Substitutions in a nanobody modelled against a methionine--tRNA ligase

The starting design is a 124-residue nanobody that rests all three CDR loops on a largely basic patch of methionine--tRNA ligase from Planctomycetota. All structures and binding effects are computed, not measured.

Target sequence: MRTHHETPPFTNQRGPAMSETQITAADAPATQQPAGKPEITFDDFAKIDLRVAKVVHAEPHPNADKLLKLQLDDGSGTPRQICAGIRAQYAPEDLVGKLIVIVANLAPRKLRGEESRGMLLAASDAEKGAEERSVVVISPSADIAPGAIVS

Starting nanobody, numbered sequentially along the chain: QVQLVESGGSLVQPGGSLRLSCAASGRTSDIIFMGWFRQAPGKEREFVAAIDWDDGRTNYADSAKGRFTLSRDNTKNTVYLQMNSLKPDDTAVYYCAAQDGDDWALYEGTAEYWGQGTQVTVSS

The predicted pose of the binder on its target:
Amino acid sequence: MRTHHETPPFTNQRGPAMSETQITAADAPATQQPAGKPEITFDDFAKIDLRVAKVVHAEPHPNADKLLKLQLDDGSGTPRQICAGIRAQYAPEDLVGKLIVIVANLAPRKLRGEESRGMLLAASDAEKGAEERSVVVISPSADIAPGAIVS
Amino acid sequence: QVQLVESGGSLVQPGGSLRLSCAASGRTSDIIFMGWFRQAPGKEREFVAAIDWDDGRTNYADSAKGRFTLSRDNTKNTVYLQMNSLKPDDTAVYYCAAQDGDDWALYEGTAEYWGQGTQVTVSS
Repeated sequence: MRTHHETPPFTNQRGPAMSETQITAADAPATQQPAGKPEITFDDFAKIDLRVAKVVHAEPHPNADKLLKLQLDDGSGTPRQICAGIRAQYAPEDLVGKLIVIVANLAPRKLRGEESRGMLLAASDAEKGAEERSVVVISPSADIAPGAIVS
Repeated sequence: QVQLVESGGSLVQPGGSLRLSCAASGRTSDIIFMGWFRQAPGKEREFVAAIDWDDGRTNYADSAKGRFTLSRDNTKNTVYLQMNSLKPDDTAVYYCAAQDGDDWALYEGTAEYWGQGTQVTVSS
């Protein structure tokens, strides 16, 4: 008799069997969480440059319906532009003056023709496309200067 | 919303070639990556290749490098996966996937849209 077990969907720790549990866990109830990512080393984390930045200007992205174009004070003395997919959750005026946390050392790229030099961090409580999904930008709990290192 | 339709899956002999297509329709203006995943029987779905919609840069899984080429036709909102030197281990359902928003890489957790899949079978 042939046993084809241990192609089990959970041996890689991130790939559940047929992804059924991830789909059913969209309503993050107190007893169930989305699957975690694989373990990393501290050296992996240390490569990420996390910083506080202040939103000094925000406007809709000219070529993408889900994006906002943000101008940031990152403490460097040179303005930083990022594009962020939070237009459904935030009006531009609600962001101006807000402190946010960014990944500052992503290689720059264009998103629908506009440069993005990093990304902001946001928390969400459901998968993309879920009917009831909150997306909340991550901010320091108290005032702190733009450019502050996050660790 | 975005709809993804794959085509081109077939039965081929080892060493053969096959070209898959994936056409996107609907609200495609926010797409930032399109690409391919595959799922062999009894295995987890795995990343194959993705293309950055803005600049056309591609990224490949190690199993695909050197054998598979991903390209796009912006006028048709279509990506193509050219698969050469096919092996029995490439037998799988191939799924087109896309993501929008501001994510920086396509992986299963960031893919928002999925096609229905197209079967590729490599057998003599």

In CDR1, Arg27 pairs with target Asp65, and Asp30 hydrogen-bonds to the backbone of target Asp65 and Lys66. In CDR2, Asp52 pairs with target Arg109, and Asp54 engages the backbone of target Arg112 and Gly113. CDR3 sets acidic residues against target Lys66 and Lys128, and Trp104 against target Leu106, Arg109 and Met119. Substitutions are always in the binder, and each design is built on and compared with the working design, the best so far.

Gln99 to Glu with Asp103 to Gly is predicted to have a neutral influence on binding. Glu99 gains a salt bridge to target Lys128 as position 103 loses one, so the changes may offset each other. Gly103 keeps the backbone hydrogen bond to target Arg109. The starting design is retained.

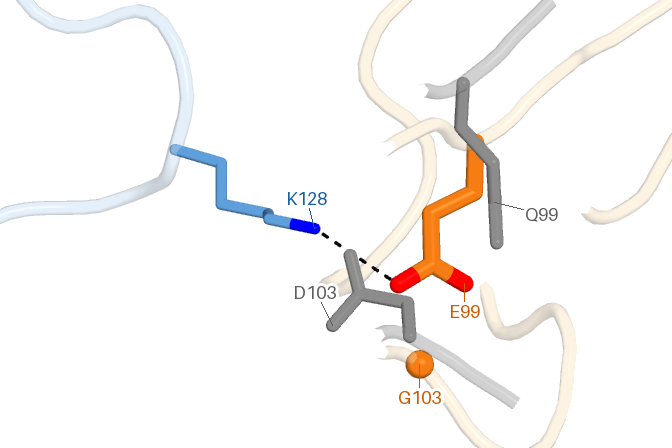
Asp103 to Gly and Gln99 to Glu near target Lys128, with old side chains gray, new ones orange and target residues blue. Each close-up shows one of several predicted models, with close polar atoms joined by dashes; only those that persist from model to model count as bonds in the text.

Ser29 to Asn with Asp103 to Glu probably gives a far better binder. The Asn29 amide adds a hydrogen bond to target Asp65, while Glu103 holds target Arg109 through the backbone but lacks the bridge to Lys128. The pose shifts, bringing binder Ile32 against target Arg112. Neither substitution can be credited alone, and both enter the working design.

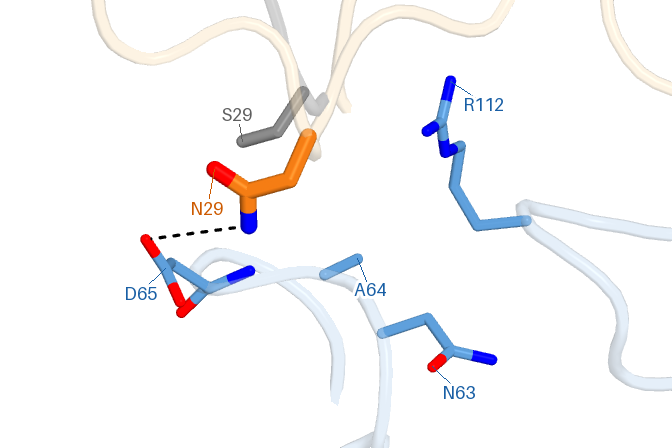
Ser29 to Asn beside target Asn63, Ala64, Asp65 and Arg112.

If the binder acquires Asp30 to Leu and Asp52 to Gln, the complex is expected to be far less stable. Leucine removes a like charge near target Asp65, but cannot supply the side-chain hydrogen bonds that held this loop's backbone. Gln52 trades the bridge to target Arg109 for contacts with Lys110 and Leu111. Both are discarded.

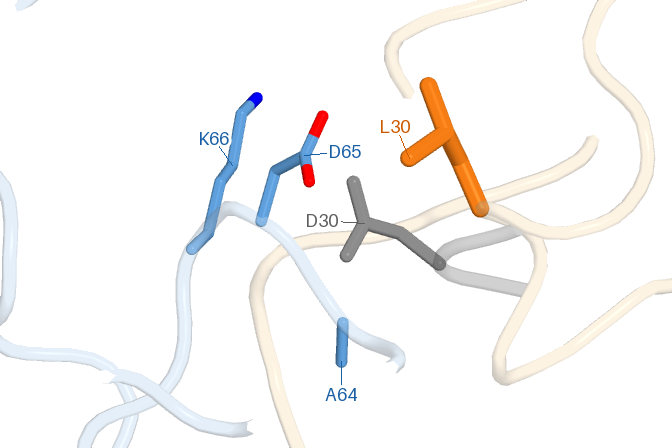
Asp30 to Leu beside target Ala64, Asp65 and Lys66.

Predicted binding by the variant with Gln99 to Glu and Thr110 to Ser trails that of the working design. This time Glu99 only grazes target Lys128. The smaller Ser110 gives up packing against target His5, and binder Asp100 loses a salt bridge it had formed with Lys128. The pair is not kept.

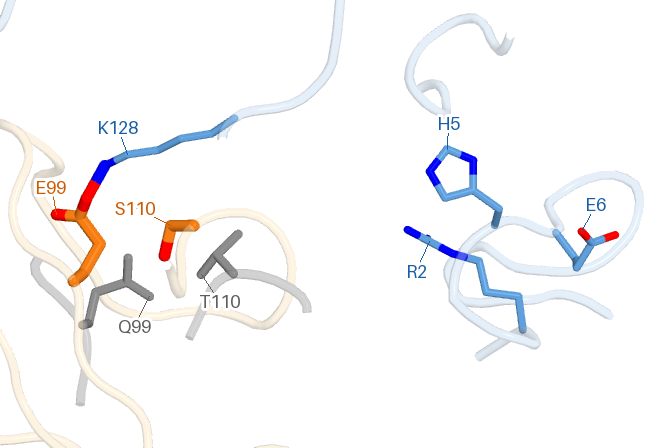
Thr110 to Ser and Gln99 to Glu with target Arg2, His5, Glu6 and Lys128.

Tyr107 to Lys with Gly109 to Ser in CDR3 is predicted to favor binding. Direct contacts do not explain this: Lys107 loses the tyrosine's hold on target Glu6, and Ser109 merely brushes target Glu127. The benefit may lie in the shifted pose, where target Arg109 leaves binder Asp52 and gains a hydrogen bond to the backbone of binder Asp102. Both are carried forward.

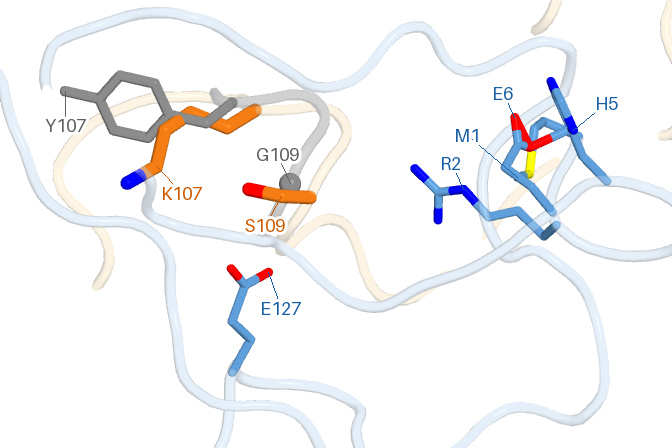
Gly109 to Ser and Tyr107 to Lys with target Met1, Arg2, His5, Glu6 and Glu127.

Asn29 back to Ser with Trp104 to Tyr probably makes a worse binder. Serine drops the hydrogen bond to target Asp65, and the smaller tyrosine ring still meets target Leu106 and Arg109 but no longer Met119. Either loss could contribute, and the working design stands.

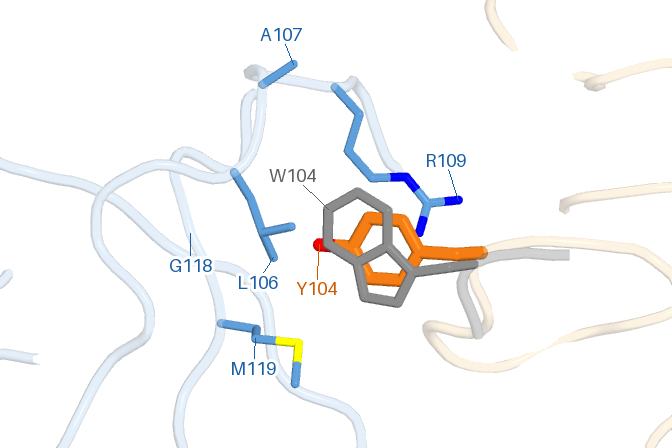
Trp104 to Tyr among target Leu106, Ala107, Arg109, Gly118 and Met119.

Assuming the binder acquires Gly101 to Asn and Ser109 to Asn, the modelled complex is much less stable. Asn109 remains peripheral. Asn101 now packs against target Lys128, but neighboring Asp100 loses its salt bridge and hydrogen bond to that lysine, suggesting that the added side chain displaces the loop. Neither is adopted.

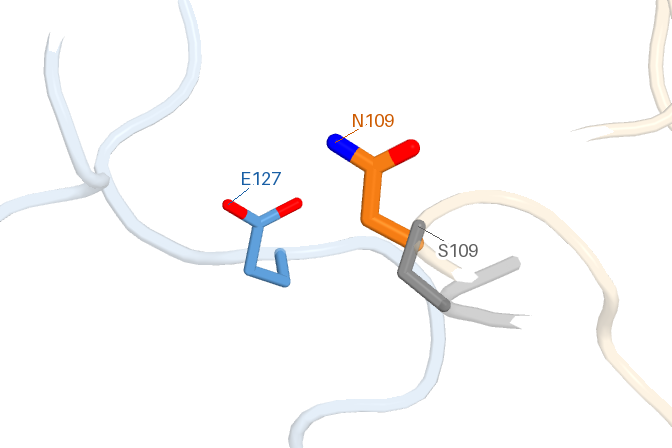
Ser109 to Asn near target Glu127.

Binding by the variant with Asp100 to Trp and Ser109 to Asn is predicted to fall far behind. The uncharged indole lies against target Lys66 and Lys128 but cannot replace the salt bridges to them. Binder Trp104 also slips off target Met119. Asn109, though still peripheral, may share the blame, and both are dropped.

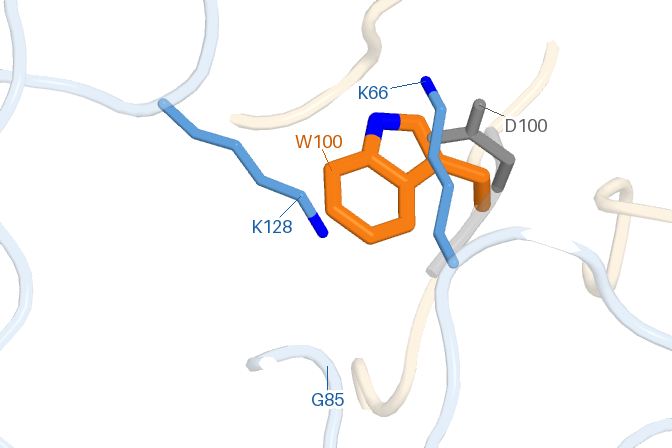
Asp100 to Trp with target Lys66, Gly85 and Lys128.

Asp54 to Ser with Gly101 to Tyr is predicted to disfavor binding strongly. No reliable placement of the binder emerges, so new contacts cannot be assigned. The pair removes the carboxylate that held the backbone of target Arg112 and Gly113, and puts a ring where glycine lay near target Leu67, Leu111 and Lys128. It is set aside.

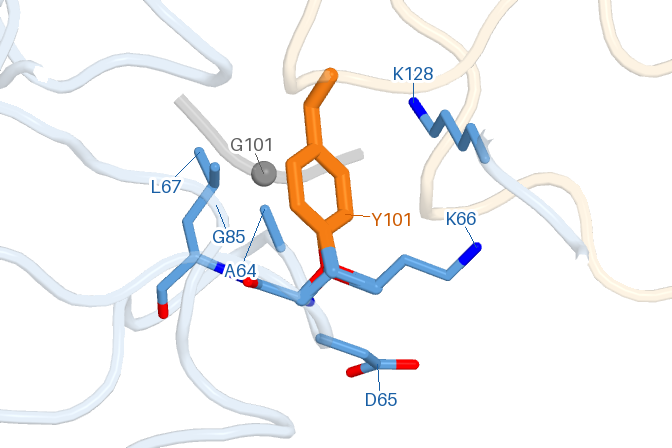
Gly101 to Tyr with target Ala64, Asp65, Lys66, Leu67, Gly85 and Lys128.

Trp53 to Glu with Glu112 to Ile probably yields a far worse binder. Both original residues touch the target only lightly, and Ile112 even adds packing against target Lys128, so local contacts explain little. The pose moves, costing hydrogen bonds from binder Asp30 to target Lys66 and from binder Asp102 to target Arg109. The working design is unchanged.

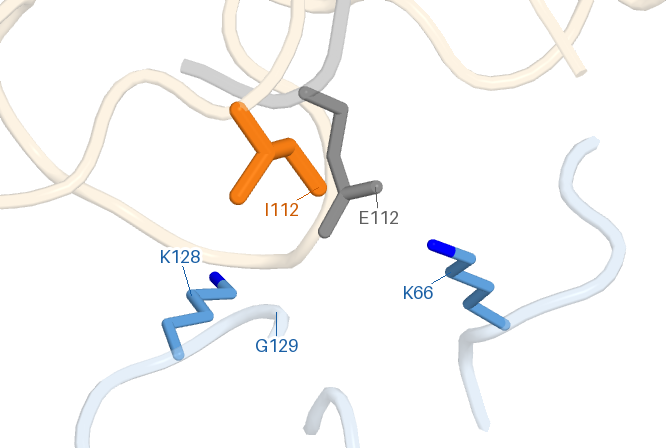
Glu112 to Ile near target Lys66, Lys128 and Gly129.

With Asn29 to Tyr and Ile31 to Val, the complex is expected to be less stable. Tyr29 still hydrogen-bonds to target Asp65 and adds packing, and both positions keep their backbone bonds to target Arg112. The cost seems indirect, as binder Asp30 loses its bond to target Lys66 and binder Asp100 releases target Lys128. Neither is retained.

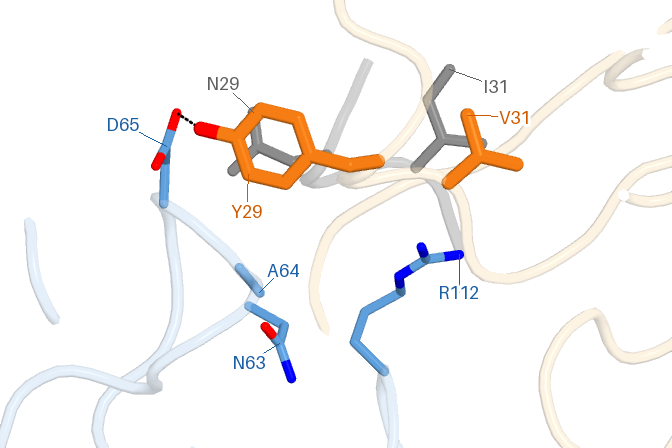
Asn29 to Tyr and Ile31 to Val beside target Asn63, Ala64, Asp65 and Arg112.

Computed binding by the variant with Asp30 to Asn and Thr110 to Val falls short of the working design's. The neutral amide can hydrogen-bond to the side chain of target Asp65, but abandons Ala64 and Lys66, which suggests that aspartate suits this loop despite the nearby like charge. Val110 makes no lasting contact, and binder Asp100 again releases target Lys128. The pair is dropped.

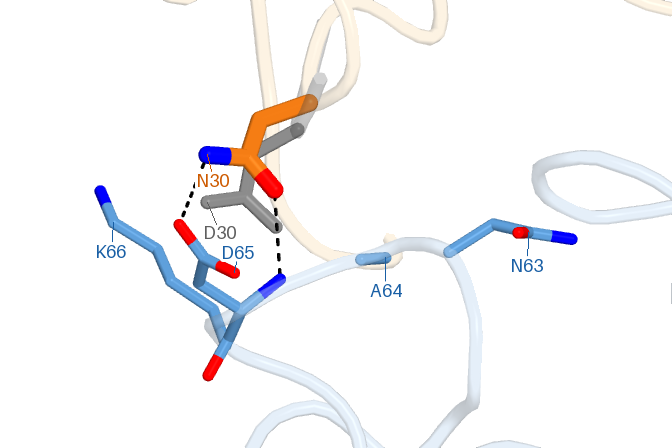
Asp30 to Asn beside target Asn63, Ala64, Asp65 and Lys66.

Gly101 to Leu, alone, is predicted to disfavor binding strongly, and the model finds no dependable pose. Together with the asparagine and tyrosine variants, this suggests that there is little room near target Leu67, Leu111 and Lys128, or that the loop needs glycine's backbone freedom. Glycine stays.

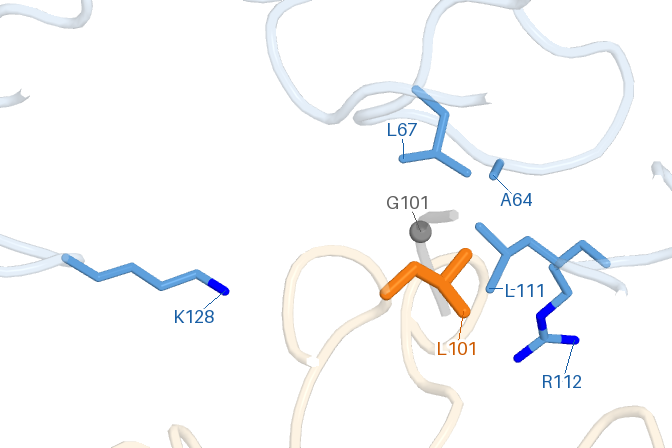
Gly101 to Leu with target Ala64, Leu67, Leu111, Arg112 and Lys128.

Phe33 to Leu with Asp54 to Ser probably gives a much poorer binder. Position 33 only skims target Arg109 with either side chain. The shorter, neutral Ser54 contacts target Lys110 but loses the backbone of Arg112 and Gly113. That loss is the likelier cause, although it is not isolated. Both are discarded.

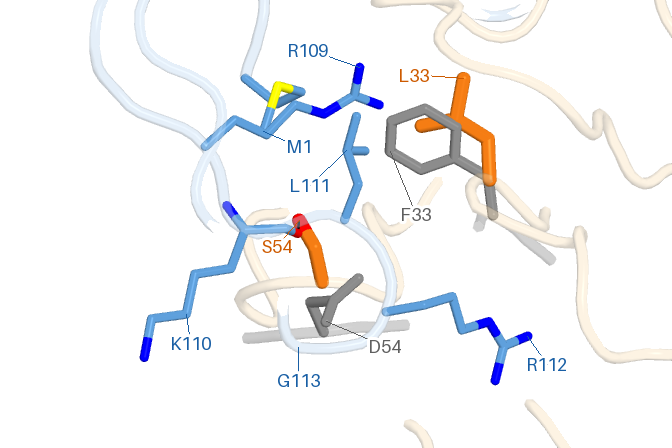
Asp54 to Ser and Phe33 to Leu with target Met1 and the stretch from Arg109 to Gly113.

Assuming the binder acquires Asp100 to Glu, the complex is predicted to be more stable. Glutamate keeps the salt bridge to target Lys66 and the backbone bond to Lys128, while giving up the bridge to Lys128. In the shifted pose, binder Glu103 and Glu112 pair with that lysine, so the longer side chain may allow a better arrangement of charges. The substitution is kept.

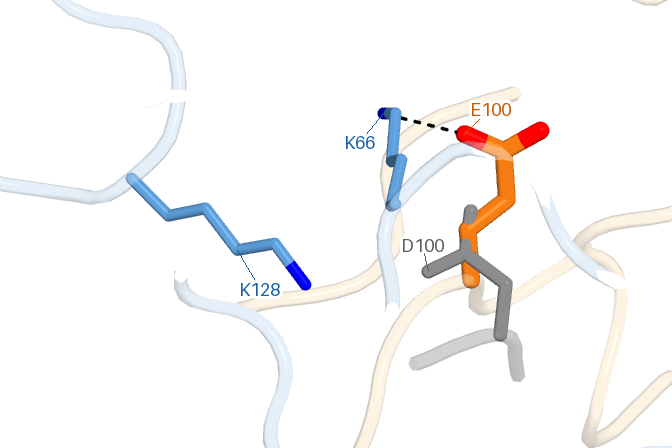
Asp100 to Glu with target Lys66 and Lys128.

This is the best design overall, carrying Asn29, Glu100, Glu103, Lys107 and Ser109. It is predicted to bind far better than the start, with a confidently modelled interface.

Its sequence: QVQLVESGGSLVQPGGSLRLSCAASGRTNDIIFMGWFRQAPGKEREFVAAIDWDDGRTNYADSAKGRFTLSRDNTKNTVYLQMNSLKPDDTAVYYCAAQEGDEWALKESTAEYWGQGTQVTVSS

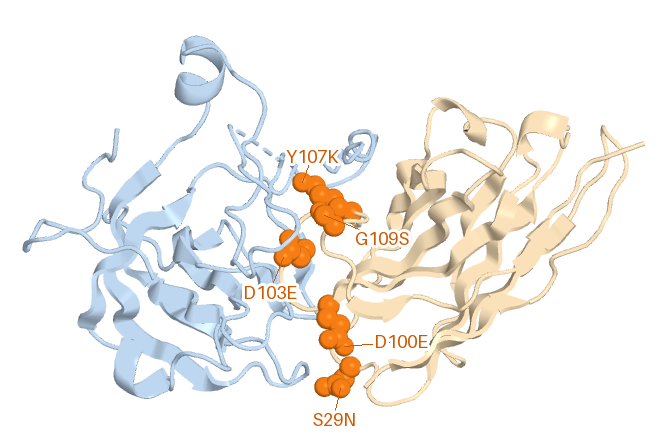
The whole final complex, with the target pale blue, the binder pale orange and side chains that differ from the start as orange spheres.

Against this target, the predictions favor acidic CDR3 side chains facing the lysines: glutamate at binder position 100 for target Lys66, with Glu103 and Glu112 for target Lys128. They favor glycine at 101, flanked by Asp102 against target Ala84 and Gly85, and a large aromatic, Trp104, reaching target Met119. In CDR1 and CDR2, they favor Asn29 as a hydrogen-bond donor to target Asp65, Ile32 against target Leu111 and Arg112, and aspartates at 30 and 54 that accept hydrogen bonds from the target's backbone. They argue against bulk at 101 and against neutral replacements for the acids at 30, 54, 100 and 112, even where new packing results. Only the preferences at 100 and 101 rest on single substitutions, so the others are less certain.